# Mutating a nanobody against bacterial inorganic pyrophosphatase

Target, bacterial inorganic pyrophosphatase: MVDFNEAFGPGDVDGGLINVVIEIGKGSTLKIEWDRENKVMKLDRVEPQVFTKPTSYGFIPQTLDEDGDELDVLVLTEEPLPTGLVMEGRVVGIMKFIDDGEVDDKVVVVPSDDRNTGDGITSLDDVNPQLIKQIEFHFNNYKALKKPGSTKVDHWGDAAEAIEVIHECIERWNTK

Starting nanobody, numbered sequentially along the chain: EVQLVESGGGLVQAGGSLRLSCVASGITFKYGSLAWYRQPPGNERDWVATISRNYTIYADSVKGRFTVSRDNAKNTLYLQMNSLEPEDTATYYCWDPINKIWGQGTLVTVSS

Predicted complex (target, then binder):
């Protein structure tokens, strides 16, 4: 598998466009993670059946978040995206997320060209509110069977807040 | 090499105050985050507080009593602990989530 952090940069961030590497498809219970040391997608664990991923999930190449991994992304599509897919996403917001005391924010994007649903979404206000509630419920609870109360969605931010966080993570990547 | 060294622990009476320090070396302190954890006797480590570039976040059990701060010029993280209670008795650890490094810990004992 190619080294995604060598092959791809973060994208045209000031233009609101980022590259995303997909790790986990919408609807999956497979906790698949990029293993940057061995340059493979690796299964970490199988989540309980009740905690299928509410969106496809991945990361932005050449970013370093405060938890030591690449900055994470939620991709809003109707169809699940396959593991290892590289795509261009348009930033529409951010989910500010705390995992056991660590900052672990998730940028929210749609595909930059999505003639099915994503082209109609320019901000989180355009997203079905029930979907936002389901994403928030998932991330507040998906660890609860083992460690109740260990995760919290703090708030949802707009695209400008997301772009600021992306720039911080790019800066951290470049100064490591 | 990343290193974290805590200090400032000791014995204090309930209602008292104590200030812990964590000196960090080998990291770019301005752009990273650091956290305080504590391990009560016979229990697992619990998260206490996190400071990052844009956030300060506290566990519910310490909100309003503890304040985390940093001095970037000294690469030092502080935990100001006020209104201490016996359940605050623990070994307090500094944590670097990027480098996955713990400090050695500093013991705080709160007597009633």
């Amino acid at each position: 598998m190619v080294d995604f952090n060598e092959a791809f940069g973060p994208g045209d961030v000031d233009g609101g466009l980022i590259n995303v590497v997909i790790e986990i498809g919408k609807g999956s219970t497979l906790k698949i993670e990029w293993d940057r040391e061995n340059k493979v997608m690796k299964l970490d664990r199988v989540e309980p059946q009740v905690f299928t991923k509410p969106t496809s999930y991945g990361f932005i190449p050449q970013t370093l978040d405060e938890d030591g991994d690449e900055l994470d992304v939620l991709v809003l599509t109707e169809e699940p995206l396959p593991t290892g897919l590289v795509m261009e996403g348009r930033v529409v917001g951010i989910m500010k997320f705390i995992d056991d005391g660590e900052v672990d924010d998730k940028v929210v994007v749609v595909p930059s060209d999505d003639r099915n649903t994503g082209d109609g979404i320019t901000s989180l206000d355009d997203v079905n509110p029930q979907l936002i509630k389901q994403i928030e419920f998932h991330f507040n609870n998906y660890k609860a069977l083992k460690k109740p109360g260990s995760t919290k969605v703090d708030h949802w931010g707009d695209a400008a807040e997301a772009i600021e966080v992306i720039h911080e993570c790019i800066e951290r990547w470049n100064t490591k | 090499e990343v290193q974290l060294v805590e200090s400032g622990g000791g014995l204090v009476q309930a209602g008292g105050s104590l200030r812990l320090s964590c000196v960090a070396s080998g990291i770019t302190f301005k752009y990273g985050s650091l956290a305080w954890y504590r391990q009560p006797p016979g229990n697992e480590r619990d998260w206490v507080a996190t400071i990052s570039r844009n956030y300060t976040i506290y566990a519910d059990s310490v909100k309003g009593r503890f304040t985390v701060s940093r001095d970037n010029a000294k690469n030092t993280l502080y935990l100001q602990m006020n209104s201490l209670e016996p359940e605050d008795t623990a070994t307090y650890y500094c944590w670097d989530p990027i480098n996955k490094i713990w400090g050695q810990g500093t013991l705080v004992t709160v007597s009633s």

All structures and changes in binding here were computed, not measured.

## 1. Tyr55Phe

The binder's Tyr55, in CDR2, lay against target Lys96 and Val103. Removing its hydroxyl was expected to hurt, so the starting design remained the current lead. The mutant could not be placed reliably. A polar tip may suit this partly charged patch, though the contacts did not show why.

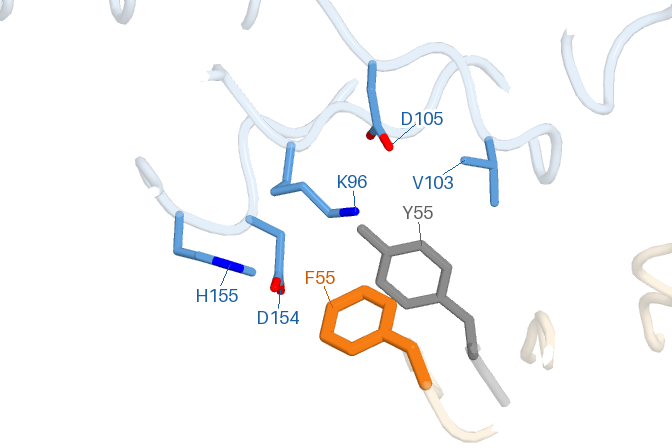
Tyr55Phe near target Lys96, Val103 and Asp105, with the old side chain gray, the new one orange and target residues blue. The close-ups each come from a single predicted structure, whose polar contacts are dashed; the description keeps to bonds found in a majority of the models.

## 2. Thr50Gln + Arg53Asn

In CDR2, Thr50 hydrogen-bonded to the backbone of target Gly101, and Arg53 formed a salt bridge with target Glu171. The pair was expected to hurt, and no dependable complex emerged. Disrupting either polar contact could have been responsible.

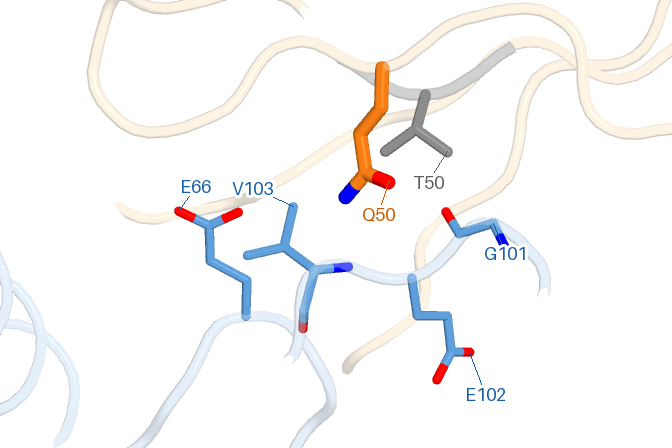
Thr50Gln beside target Glu66, Gly101, Glu102 and Val103.

## 3. Asn54Arg

Asn54, also in CDR2, hydrogen-bonded to target Glu168. This mutation was expected to help, and the mutant became the current lead.

Arg54 formed salt bridges with target Asp65, Glu66, Asp105 and Glu168 and touched Val103 and Val165. Binder Tyr55 also gained contact with target Asp105 and Asp154. A long, positive side chain probably suited this acidic cluster well enough to outweigh the target's nearby Lys96 and Arg172.

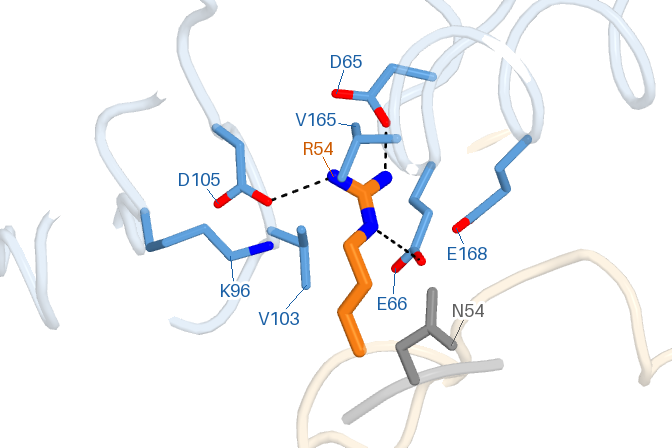
Asn54Arg among target Asp65, Glu66, Asp105 and Glu168.

## 4. Ser33Asp + Ile98Asn

Binder Ser33 (CDR1) and Ile98 (CDR3) both rested against target Glu66, with Ile98 also reaching Gly68. Together the mutations were expected to hurt badly, and the binding position became uncertain. Aspartate may have repelled Glu66, or asparagine may have given up useful nonpolar contact.

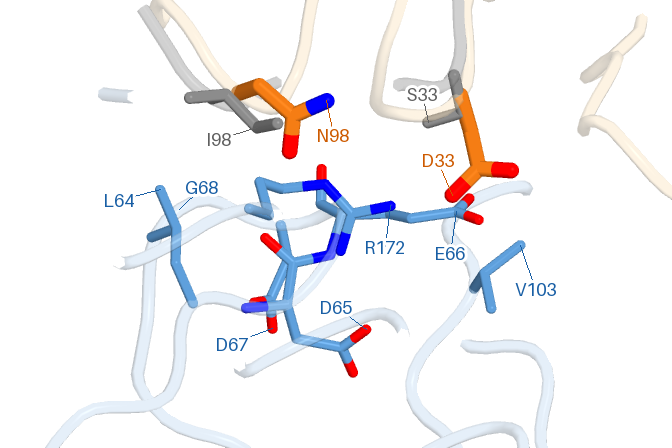
Ser33Asp + Ile98Asn laid onto the earlier design's pose, near target Glu66 and Gly68.

## 5. Arg54Phe + Tyr55Gln

Arg54 bridged the acidic cluster, while Tyr55 touched target Lys96, Ile98, Val103 and Asp154 and hydrogen-bonded to Asp105. Replacing both was expected to hurt severely. No trustworthy arrangement was found. Phenylalanine cannot form salt bridges, a likely cost, but the glutamine's share was unknown.

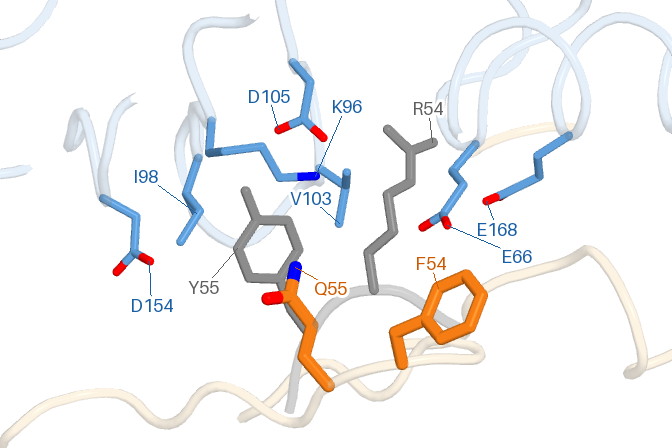
Arg54Phe + Tyr55Gln overlaid on the earlier design's pose, near target Glu66, Asp105 and Glu168.

## 6. Tyr55Arg + Pro97Ser

Tyr55 covered the patch around target Val103 and Asp105, and Pro97, in CDR3, touched target Asp67. This combination was expected to hurt.

Arg55 formed a salt bridge with target Asp105 but lay against the like-charged Lys96, while Ser97 hydrogen-bonded to target Glu102. Elsewhere, the binder lost the bond from Ser52 to Glu66, the bridge from Arg54 to Asp65 and the contact of Tyr31 with Glu171. Those losses may have outweighed the gains, though neither mutation could be singled out.

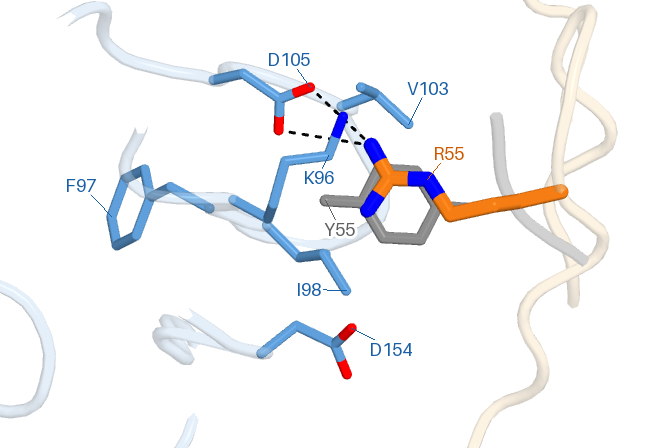
Tyr55Arg beside target Lys96, Val103 and Asp105.

## 7. Ser33Thr + Ile98Val

Binder Ser33 and Ile98 both contacted target Glu66. These conservative swaps were expected to make little difference, and the current lead stayed. Thr33 added a hydrogen bond to Glu66, while the shorter Val98 kept Glu66 but lost Gly68. Small gains and losses may have cancelled.

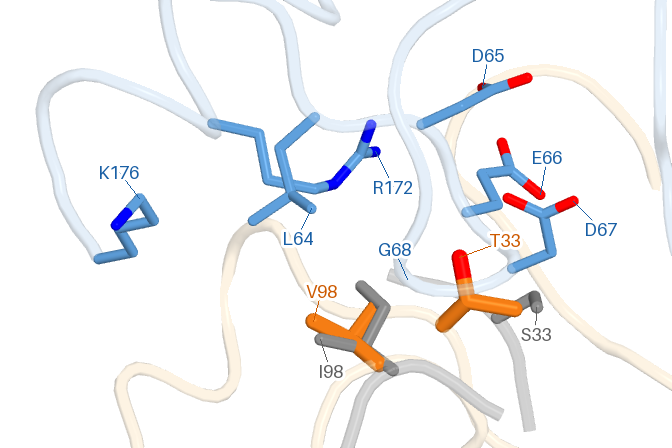
Ser33Thr + Ile98Val around target Glu66, Asp67 and Gly68.

## 8. Ser52Gln

Ser52, in CDR2, hydrogen-bonded to target Glu66. Glutamine here was expected to hurt greatly, and the complex could not be modelled with confidence. Since glutamine can also donate hydrogen bonds, its extra length was the likelier problem.

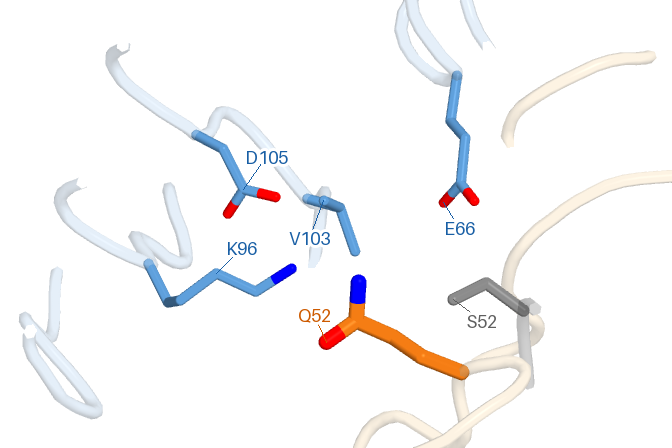
Ser52Gln near target Glu66, Lys96, Val103 and Asp105.

## 9. Pro97Ala + Ile98Phe

In CDR3, Pro97 touched target Asp67, and Ile98 touched target Glu66 and Gly68. The double mutation was expected to help, and it was carried forward with Arg54 as the current lead.

Ala97 only grazed the target. Phe98 spread across target Leu64, Glu66, Gly68 and Arg172 and made a backbone-to-backbone hydrogen bond with Glu66. Binder Arg53 also gained a backbone hydrogen bond with Glu66. The ring may have covered this loop better, or removing proline may have let CDR3 settle closer; the two were not tested apart.

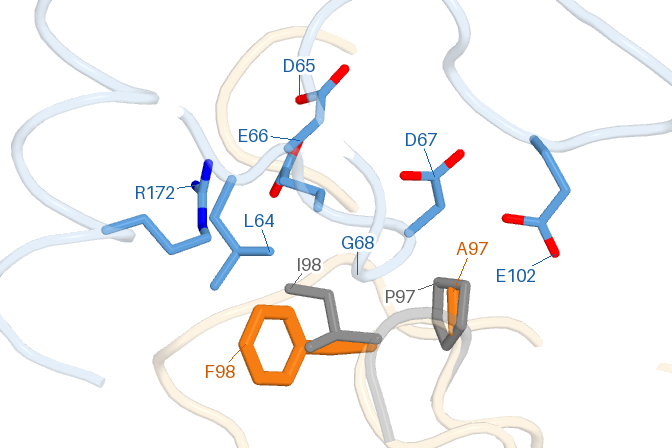
Pro97Ala + Ile98Phe against target Leu64, Glu66, Gly68 and Arg172.

## 10. Ser52Ile + Tyr55Phe

The binder's Ser52 and Tyr55 hydrogen-bonded to target Glu66 and Asp105, respectively. This mutant was expected to hurt heavily and gave no reliable placement. Both hydroxyls were gone, and isoleucine may have crowded position 52, in keeping with the separate results for Ser52Gln and Tyr55Phe.

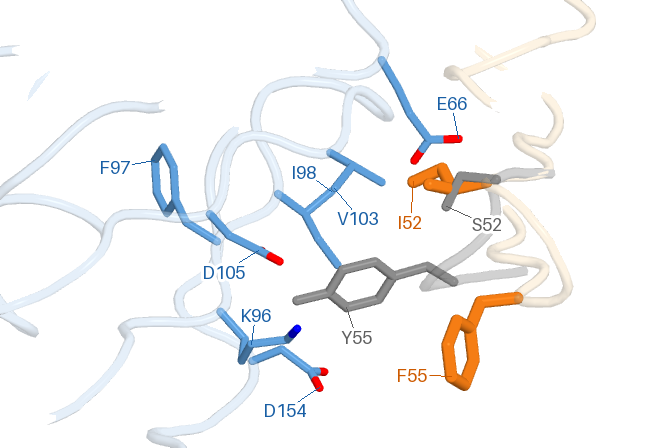
Ser52Ile + Tyr55Phe laid onto the earlier design's pose, near target Glu66, Lys96 and Asp105.

## 11. Tyr55Glu

Tyr55 still spanned target Lys96, Ile98, Val103, Asp105 and Asp154. Glutamate was expected neither to help nor to hurt, so the current lead kept tyrosine.

Glu55 touched only Val103 and sat near the like-charged Asp154, and binder Arg54 lost its bridge to Glu66. The contacts did not explain this tolerance, but the aromatic ring was apparently dispensable.

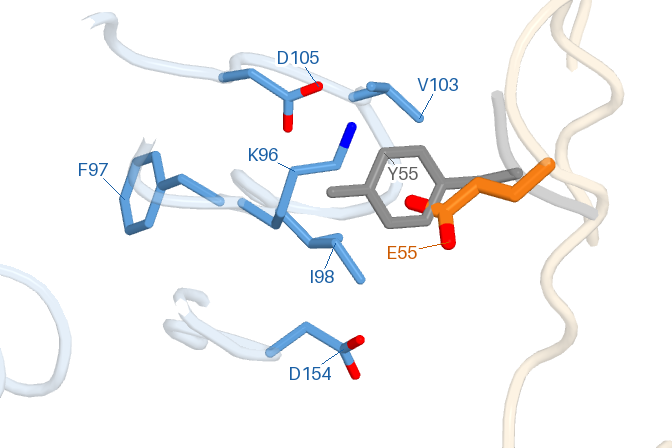
Tyr55Glu near target Lys96, Val103, Asp105 and Asp154.

## 12. Ser33Gln + Tyr55Arg

Ser33 touched only target Glu66, while Tyr55 held its broad patch and its bond to target Asp105. The pair was expected to help, and both mutations joined the current lead.

Gln33 reached target Glu66, Glu102 and Val103, hydrogen-bonding to the Val103 backbone and, through its own backbone, to that of Glu66. Arg55 bridged to target Asp105 and lay against Lys96 and Val103. Binder Ser52 now touched Val103, while Arg54 lost its Glu66 bridge. Gln33 plausibly helped by linking two target loops, but neither mutation was isolated, and Arg55 had also appeared in the unfavorable mutant 6.

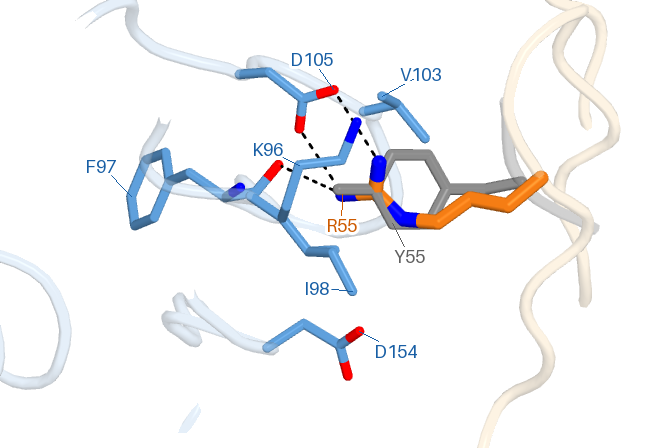
Tyr55Arg alongside target Lys96, Val103 and Asp105.

## 13. Gln33Tyr

Gln33 sat between target Glu66 and the Glu102–Val103 stretch. Tyrosine was expected to hurt sharply, leaving the binding position unresolved. A rigid ring probably could not fit there or reproduce the bond to the Val103 backbone.

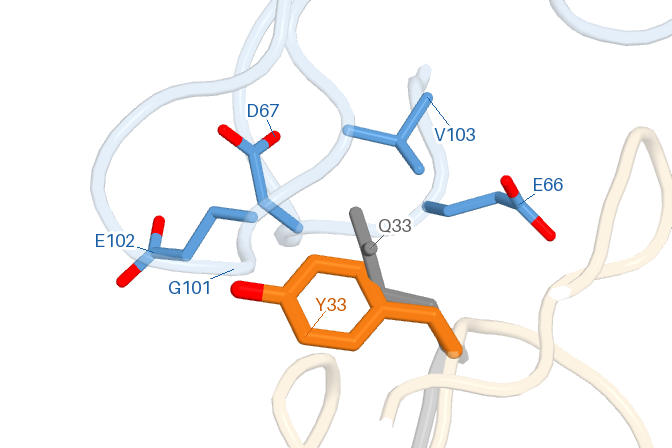
Gln33Tyr among target Glu66, Glu102 and Val103.

## 14. Gln33Tyr + Phe98Tyr

Gln33 linked the two target loops, and Phe98 covered target Leu64, Glu66 and Gly68. Changing both was expected to hurt badly, again without a credible complex. Tyr33 alone had been enough for that, so little could be learned about Tyr98.

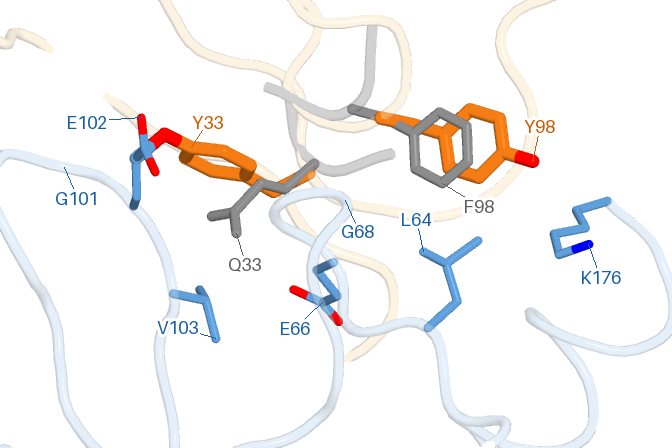
Gln33Tyr + Phe98Tyr near target Leu64, Glu66, Gly68 and Val103.

## 15. Tyr31Ile + Arg54Thr

Tyr31, in CDR1, made a backbone hydrogen bond with target Arg172 and bonded to the backbone of Thr175. Arg54 bridged target Asp65, Asp105 and Glu168. The pair was expected to hurt considerably.

Ile31 kept the Arg172 bond but lost Thr175, and Thr54 merely brushed Glu168. Binder Phe98 also lost its backbone bond with target Glu66. The missing salt bridges were the likeliest cause, though Ile31 may have contributed.

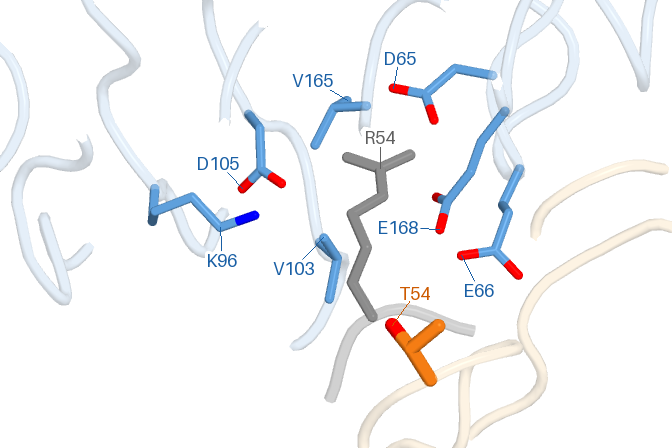
Arg54Thr amid target Asp65, Asp105, Val165 and Glu168.

## The best design and what this target wants

Mutant 12 was the best overall, with far better predicted binding than the start and a confidently modelled interface. It carried Ser33Gln + Asn54Arg + Tyr55Arg + Pro97Ala + Ile98Phe.

Final sequence: EVQLVESGGGLVQAGGSLRLSCVASGITFKYGQLAWYRQPPGNERDWVATISRRRTIYADSVKGRFTVSRDNAKNTLYLQMNSLEPEDTATYYCWDAFNKIWGQGTLVTVSS

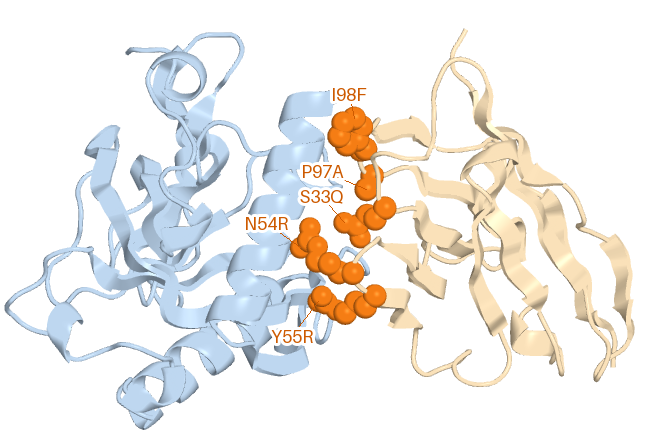
The final complex, with the target pale blue, the binder pale orange and side chains that differ from the start as orange spheres.

The predictions most clearly favored arginine at binder position 54, facing target Asp65, Asp105 and Glu168. In paired mutations, they also favored glutamine at 33, reaching the target's Val103 backbone, and phenylalanine at 98 beside alanine at 97, covering the target's Leu64–Gly68 loop. Position 52 did best with its small serine, while 55 accepted tyrosine, glutamate or, with Gln33, arginine. Binder Tyr37, Trp47, Thr50 and Trp95 held the target's Asp100–Glu102 loop in both the first and final designs, though none was tested alone.

The predictions argued against larger side chains at 52, tyrosine at 33 and phenylalanine at 55. On evidence from double mutants only, they also discouraged removing the positive charge at 54 or combining aspartate at 33 with asparagine at 98.